Engineer: One leucine, on a loop of dihydrodipicolinate reductase from Nitratireductor sp., touches my nanobody's CDR1, CDR3 and framework at once.

The target is: MWIIRVLTFWLLGTSSLMAAALSEPEMRTVLSGNSIISPDFGCVYYDPSGKSVSVIRSGEKFDGRWIIKDGLYYSNGQCGLTGCTLDGEWPSFTFNRTDGGYTQPVIVIKGNYCEKDGIVS

The starting nanobody is: QVQLQESGGGLVQAGGSLRLSCAASGRTFSINEMGWFRKAPGKEREFVAAIDLIGGNTYYADSVKGRFAFSRDNAKNTVYLQMNSLKPEDTAVYYCVATAFITSYGGSPKLIAYWGQGTQVTVSS

Co-folded model of the target and the binder:
């Protein structure tokens, strides 16, 4: 009797834990005050005020905005219309557009990594 | 503060083509992304295509990939949706949408969406 309950609990527990996208508080903890890097675009720093700084691979800098609303990430650029989920675990995550077709793997770095040395280094 | 005007809808036979236009006016410098959604009778509004005005990337719903092409004018205030190989299932009202970030004095940014009035596309079999 108890063995059947344990097996059922095991299967449900493991599957659920591995499938979920980050909640809004988890996403805010990962992004706010931190930076992301990606081989596809360079670096983005997320100021806790909702401002962002992007440094592209050429070294050029752009100011932007970011928010988390209703469990979805929005920013200038790629996640600006329908929003994105954030999936994964520290330090490796993936942004996914909710309108389909786009994925963007990133590595998260604590603090303002993008402006430390202008990122080109 | 942003006005969107769609044009280019109409009646076309299956296999035909239409080109939708969306002209943005007003405070357009703050527009972040533009896109198209469609609403067919008895269905929920669905995403069709989007263009990132900063990077120029385009995104498509699976149902329209390879048939629809999203582009922008050199003027940067008008976007186009070229619709080829149209099917009866593409019959819908097509809405242009644009998003922009706004910031109140001392406040956090907010994302605002502006919608056009829609243009009817009808694909006959």
């Amino acid at each position: 009797m108890w063995i059947i309950r344990v097996l059922t609990f095991w299967l449900l527990g493991t599957s659920s834990l591995m499938a979920a996208a980050l909640s809004e508080p988890e996403m805010r903890t990962v992004l706010s005050g931190n930076s992301i890097i990606s081989p596809d675009f360079g670096c983005v720093y997320y100021d806790p005020s909702g401002k962002s700084v992007s440094v592209i691979r050429s070294g050029e800098k752009f100011d932007g905005r970011w928010i988390i609303k209703d469990g979805l990430y929005y920013s200038n650029g790629q996640c600006g219309l329908t929003g994105c989920t954030l999936d994964g675990e520290w330090p490796s995550f993936t942004f996914n557009r909710t309108d389909g077709g786009y994925t963007q793997p990133v590595i998260v770095i604590k603090g303002n990594y993008c402006e430390k040395d202008g990122i080109v280094s | 503060q942003v006005q969107l005007q769609e044009s280019g809808g109409g009646l076309v036979q299956a296999g035909g083509s239409l080109r939708l236009s969306c002209a943005a006016s007003g405070r357009t410098f703050s527009i972040n992304e533009m896109g198209w959604f469609r609403k067919a009778p008895g269905k929920e509004r669905e995403f069709v295509a989007a263009i990132d005005l900063i990077g120029g990337n385009t995104y498509y719903a699976d149902s329209v990939k390879g048939r629809f092409a999203f582009s922008r004018d050199n003027a940067k205030n008008t976007v186009y949706l070229q619709m080829n190989s149209l099917k009866p299932e593409d019959t819908a009202v097509y809405y242009c949408v644009a998003t922009a970030f706004i910031t109140s004095y001392g406040g956090s940014p907010k994302l605002i969406a502006y919608w056009g009035q829609g243009t009817q596309v009808t694909v006959s079999s």

Analyst: That is the target's Leu81, numbering each chain sequentially rather than by an antibody scheme. Every structure and binding outcome here is computed, not measured. Mutations are in the binder, each variant being built on and compared with the parent sequence, the best design so far.

Engineer: Is the E33Y+F101E variant a stronger binder?

Analyst: No, it's predicted to be far weaker, with no reliable pose. In CDR1, Glu33 gives up a salt bridge to target Arg97. In CDR3, Phe101 gives up packing across target Arg65 to Ile67 and Tyr74 to Asn76. Either loss could be responsible.

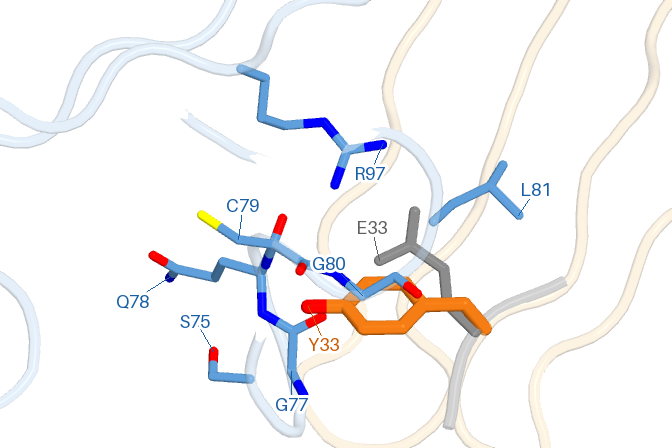
E33Y laid onto the parent's pose, with the old side chain gray, the new one orange, and target residues including Gly80, Leu81 and Arg97 blue. The close-ups each come from a single predicted structure, whose polar contacts are dashed; the discussion ignores those that don't recur across predictions.

Engineer: How does Y59L fare against the target?

Analyst: Far worse in the prediction, which cannot place the binder confidently. Tyr59 in CDR2 lies against target Arg97 and Tyr102. A flat ring suits both neighbours, and leucine probably cannot reproduce that fit.

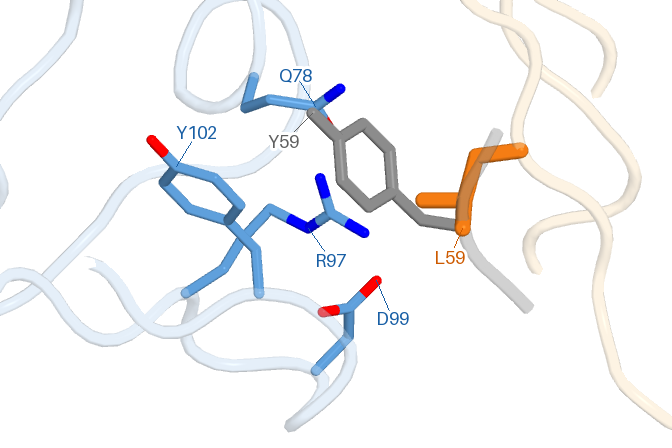
Y59L beside target Arg97, Asp99 and Tyr102.

Engineer: How does binding shift, if at all, with F101Y+S108F?

Analyst: Predicted binding shifts sharply downward, and the pose becomes uncertain. Position 101 adds a hydroxyl to the ring near target Ile67 and Tyr74, while CDR3's Ser108, which only grazes target Ser49, becomes bulky. Either might crowd the interface.

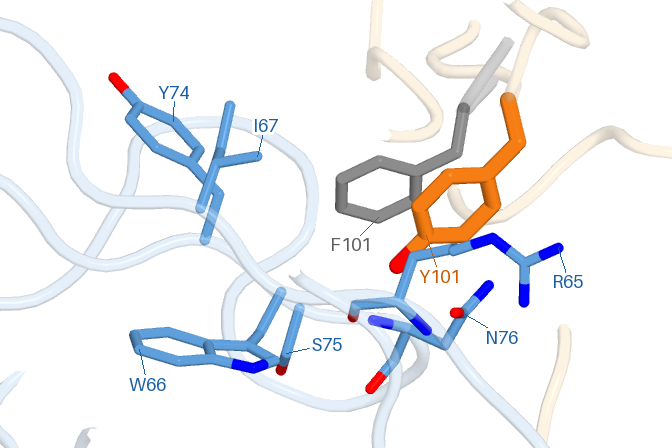
F101Y laid onto the parent's pose near target Arg65, Ile67 and Tyr74.

Engineer: Does I54T+F101H bind more tightly than the parent sequence?

Analyst: No, it's expected to bind much less tightly, with no dependable pose. Ile54 in CDR2 rests on target Asn76, as does Phe101. Both become more polar, so weaker nonpolar packing is plausible, though their effects can't be separated.

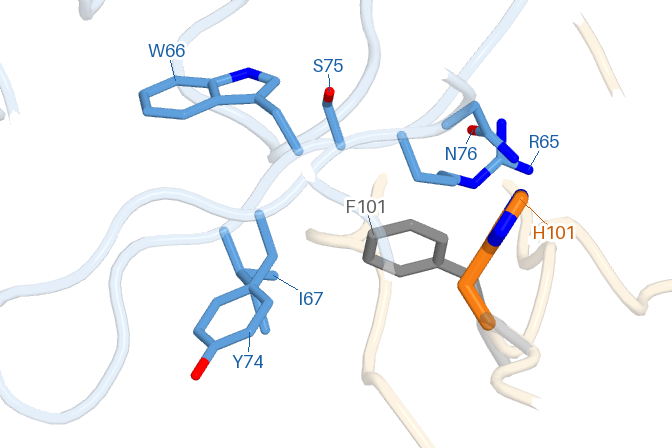
F101H laid onto the parent's pose near target Ile67, Tyr74 and Asn76.

Engineer: Is G35Q a stronger binder?

Analyst: No, it's modelled as weaker, and its placement is unclear. Gly35 in CDR1 just brushes target Leu81. Having no side chain, it may leave room that glutamine takes away.

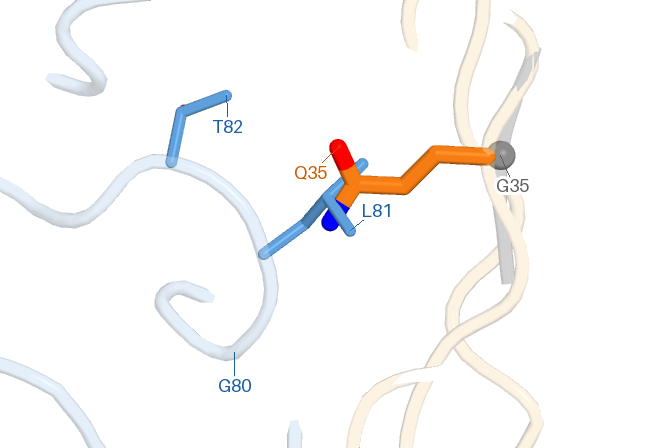
G35Q laid onto the parent's pose near target Gly80, Leu81 and Thr82.

Engineer: How does P109I fare?

Analyst: It's predicted to fare better, and becomes the parent sequence. Ile109 in CDR3 keeps proline's contacts with target Gly50, Arg65 and Ile67 and also reaches Lys51. The larger aliphatic side chain seems to cover this surface better, even though binder Thr103 loses its hydrogen bond to Arg65.

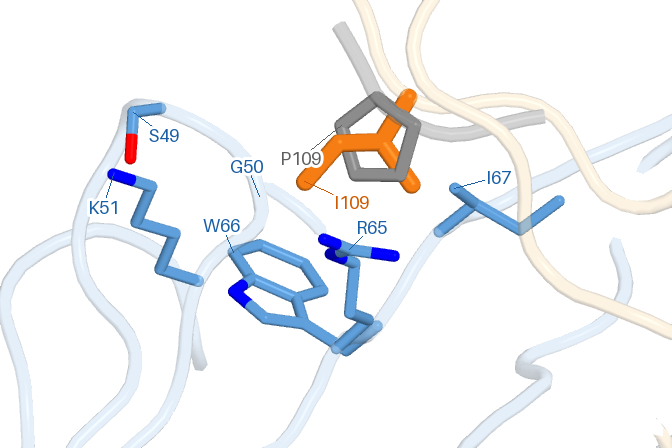
P109I against target Gly50, Lys51, Arg65 and Ile67.

Engineer: Can you tell me how binding shifts with N32T+D52N?

Analyst: Computed binding shifts upward, so both mutations carry forward. In CDR2, Asp52 merely touches target Gly77, whereas Asn52 hydrogen-bonds to the backbone of Asn76 and Gly77. An amide can donate hydrogen bonds where a carboxylate cannot, which may suit this loop. In CDR1, Thr32 trades asparagine's bonds to target Ser75, Asn76 and Gly77 for one to the Asn76 backbone, and binder Glu33 gains a bond to the Leu81 backbone. Neither mutation can take sole credit.

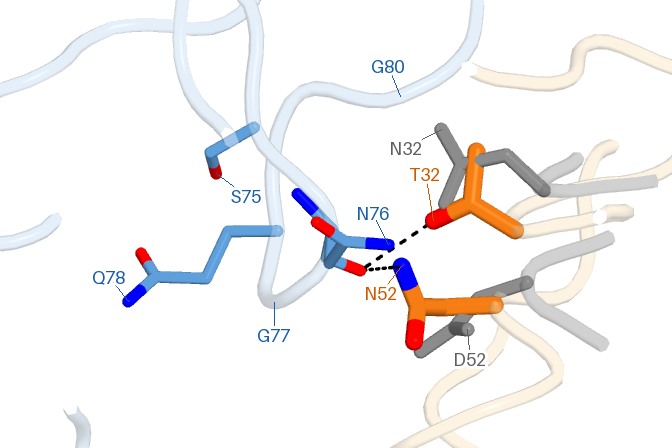
N32T+D52N beside target Ser75, Asn76 and Gly77.

Engineer: Does F101L+A113F bind more tightly?

Analyst: No, about as tightly by prediction, so the parent sequence stays. Leu101 loses target Trp66 and Tyr74 but makes a backbone hydrogen bond to Arg65. In CDR3, Phe113 reaches target Tyr74 and Leu81, where alanine has no lasting contact. Binder Asn57 and Tyr59 gain bonds to target Gln78, while Glu33, Asn52 and Thr99 lose bonds to that loop's backbone. Gains and losses may cancel.

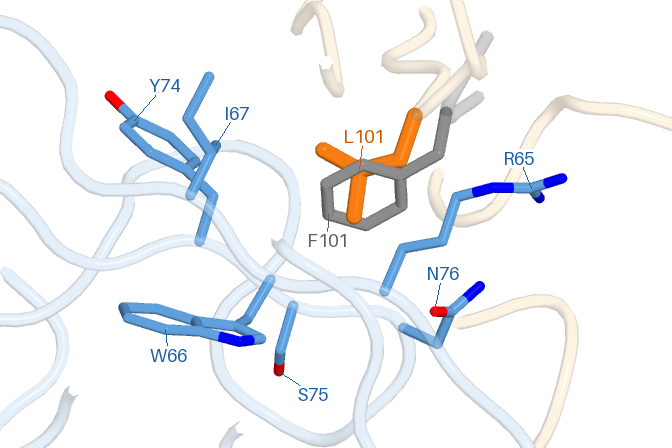
F101L among target Arg65, Trp66, Ile67 and Tyr74.

Engineer: Is E33S+F101I a stronger binder?

Analyst: No, it's predicted to be far weaker, without a trustworthy pose. Serine cannot make Glu33's salt bridge to target Arg97, and isoleucine, branching close to the backbone, may fit Phe101's site poorly. The cause could be either.

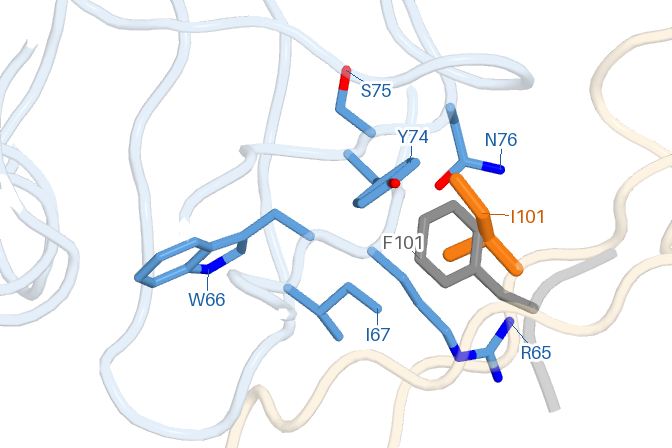
F101I laid onto the parent's pose near target Arg65, Ile67 and Ser75.

Engineer: How does T99K+F101L fare compared with the parent sequence?

Analyst: It fares better in the prediction, and both mutations are kept. In CDR3, Lys99 touches target Leu81 as threonine does, but its hydrogen bond moves from the Gly80 backbone to that of Leu81. Leu101 again covers less surface than phenylalanine and makes the backbone bond to target Arg65, and binder Leu111 reaches target Lys69. The earlier tie involving F101L hints that lysine helps, but neither mutation appears alone.

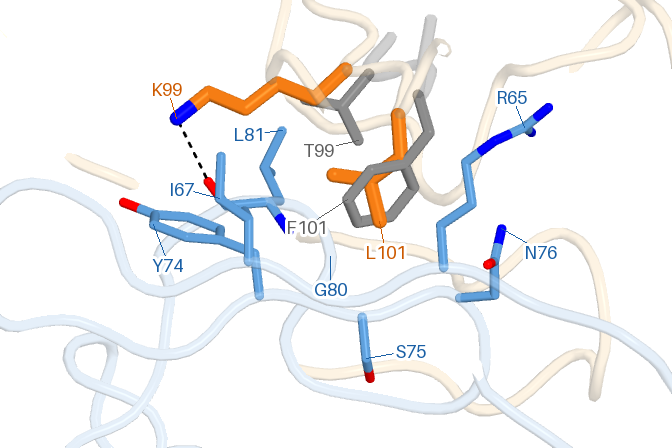
T99K+F101L with target Arg65, Ile67, Gly80 and Leu81.

Engineer: What shift in binding, if any, comes with T32D+K110E+A113F?

Analyst: Modelled binding shifts upward, making this the parent sequence. Phe113 again spans target Tyr74 and Leu81, plausibly adding hydrophobic packing that alanine lacks. Asp32 stays against target Asn76 and bonds to the Gly77 backbone, where this parent's Thr32 bonds to Gly80. In CDR3, Lys110 only skims target Ile67, and Glu110 has no stable contact. Binder Glu33 and Asn52 lose some bonds to the target backbone, and the net gain belongs to the mutations together.

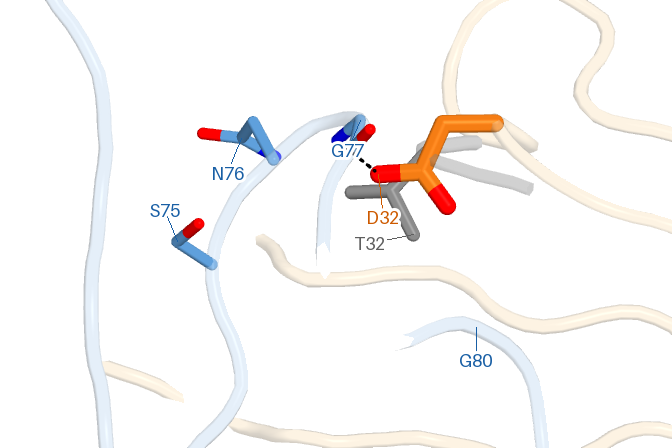
T32D beside target Asn76, Gly77 and Gly80.

Engineer: Does A50Y+N52D+Y59E bind the target more tightly?

Analyst: No, it's predicted to bind far less tightly. Within CDR2, Tyr50 contacts target Arg97 where alanine touches Leu81, Asp52 loses the hydrogen bond to target Gly77, and Glu59 abandons tyrosine's packing against target Arg97, Gly101 and Tyr102. That last loss echoes Y59L, though all three may contribute.

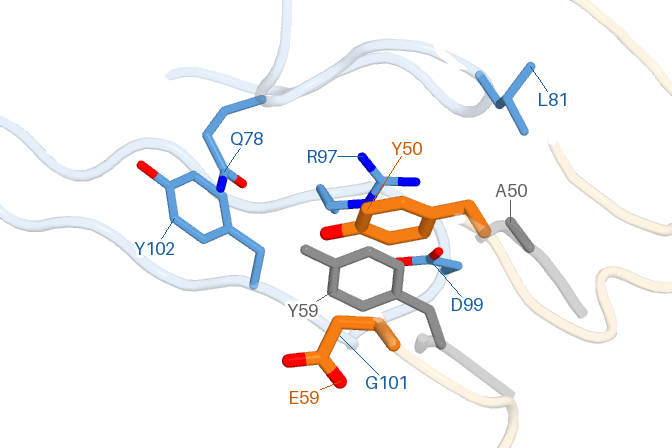
A50Y+Y59E near target Leu81, Arg97, Gly101 and Tyr102.

Engineer: Is G35V+L101R a stronger binder?

Analyst: No, it's expected to be much weaker, and no pose is convincing. Valine may crowd target Leu81, while arginine puts a positive charge where Leu101 lies against target Arg65 and Ile67. Both explanations are inferences.

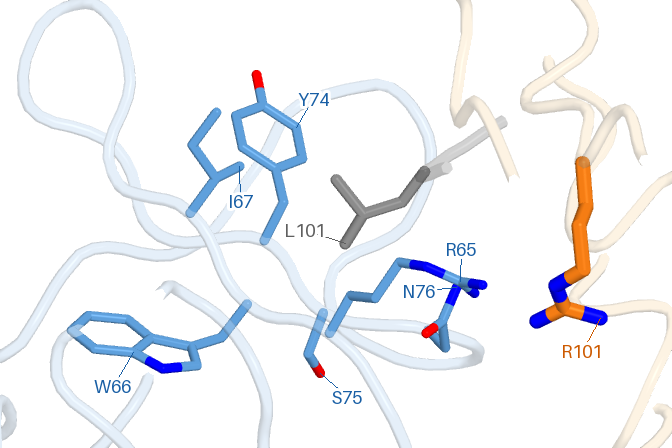
L101R laid onto the parent's pose near target Arg65, Ile67 and Asn76.

Engineer: Briefly, how does E33D+N57S fare?

Analyst: About equally by prediction, so neither mutation is kept. Asp33 still lies against target Gly80 and Leu81. It loses the Arg97 salt bridge but also escapes the like charge of target Asp99, which may compensate. Position 57 in CDR2 has no persistent contact either way.

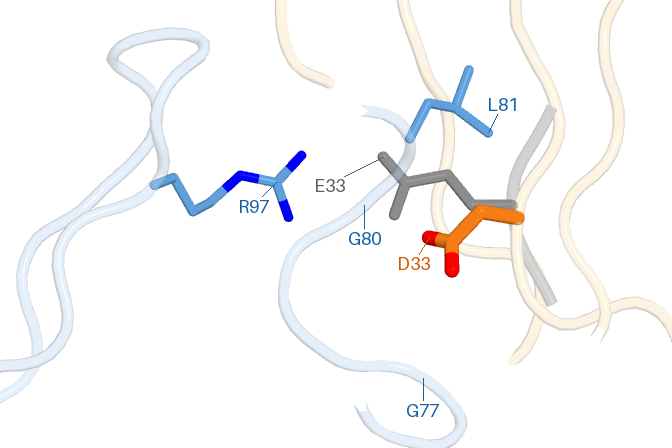
E33D beside target Gly80, Leu81 and Arg97.

Engineer: How does binding shift, if at all, with G35Y?

Analyst: Predicted binding shifts steeply downward, leaving no credible pose. A large ring probably cannot fit where glycine sits next to target Leu81, consistent with the glutamine and valine variants.

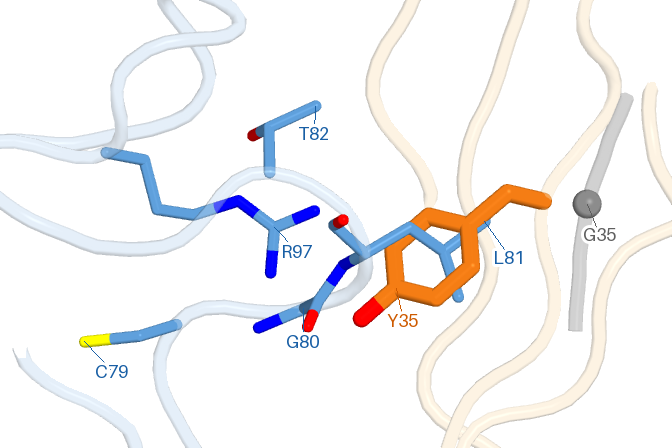
G35Y laid onto the parent's pose near target Gly80, Leu81 and Thr82.

Engineer: Does D32A+L101N+L111F bind more tightly than the parent sequence?

Analyst: No, far less tightly in the prediction, and the binder changes position. Ala32 loses aspartate's hold on target Asn76 and Gly77. Asn101 bonds to Asn76 but gives up leucine's packing. In CDR3, Phe111 keeps target Ile67 and Tyr74, leaves Lys69, and takes over Arg65, Ser75 and Asn76 from position 101. Binder Asn52 also loses its bond to Gly77, so the rearrangement seems to loosen the grip on that loop.

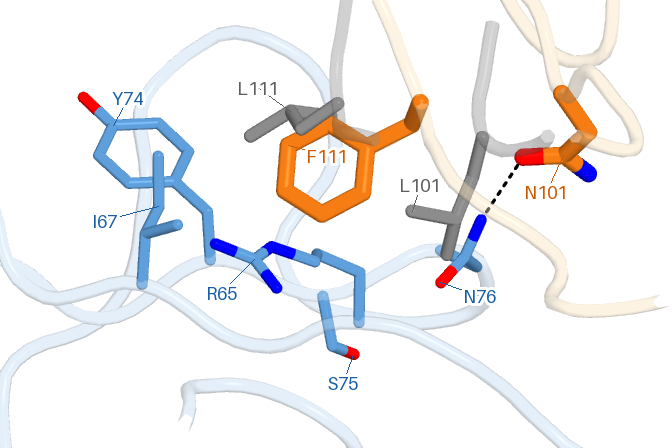
L101N+L111F near target Arg65, Ile67, Tyr74 and Asn76, with the old binder laid onto the new pose.

Engineer: Which design is best overall?

Analyst: The one carrying N32D+D52N+T99K+F101L+P109I+K110E+A113F. It's predicted to bind far better than the start, with a confidently modelled interface.

Its sequence is: QVQLQESGGGLVQAGGSLRLSCAASGRTFSIDEMGWFRKAPGKEREFVAAINLIGGNTYYADSVKGRFAFSRDNAKNTVYLQMNSLKPEDTAVYYCVAKALITSYGGSIELIFYWGQGTQVTVSS

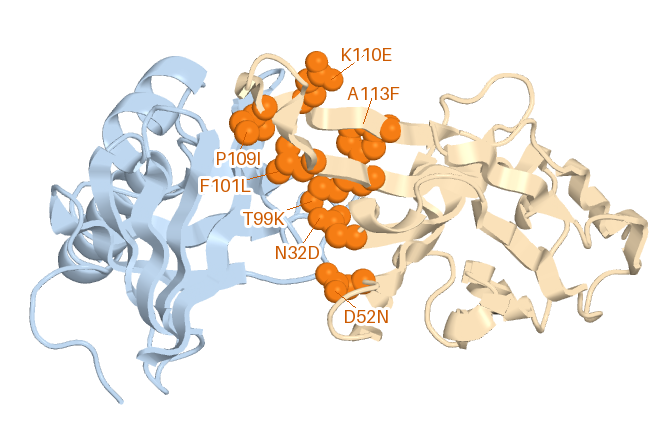
The whole final complex, with the target pale blue, the binder pale orange and side chains that differ from the start as orange spheres.

Engineer: What does this target want from a binder?

Analyst: The predictions favor a hydrophobic surround for target Leu81, formed by binder Phe37, Ala50, Val97 and Phe113, with Gly35 apparently leaving room. They favor polar partners for the target backbone from Ser75 to Gln78, here Asp32, Asn52 and Lys99. Around target Arg65, Ile67 and Tyr74 they favor nonpolar side chains: leucine or phenylalanine at 101, leucine at 111, and isoleucine at 109, the only gain traced to a single mutation. Near target Arg97 they favor keeping binder Tyr59 and an acid at 33, whose salt bridge appears dispensable.

They argue against adding a side chain at 35 or removing the ring at 59. Charged, polar or beta-branched residues at 101, tyrosine included, also look risky, although each appears only alongside other mutations.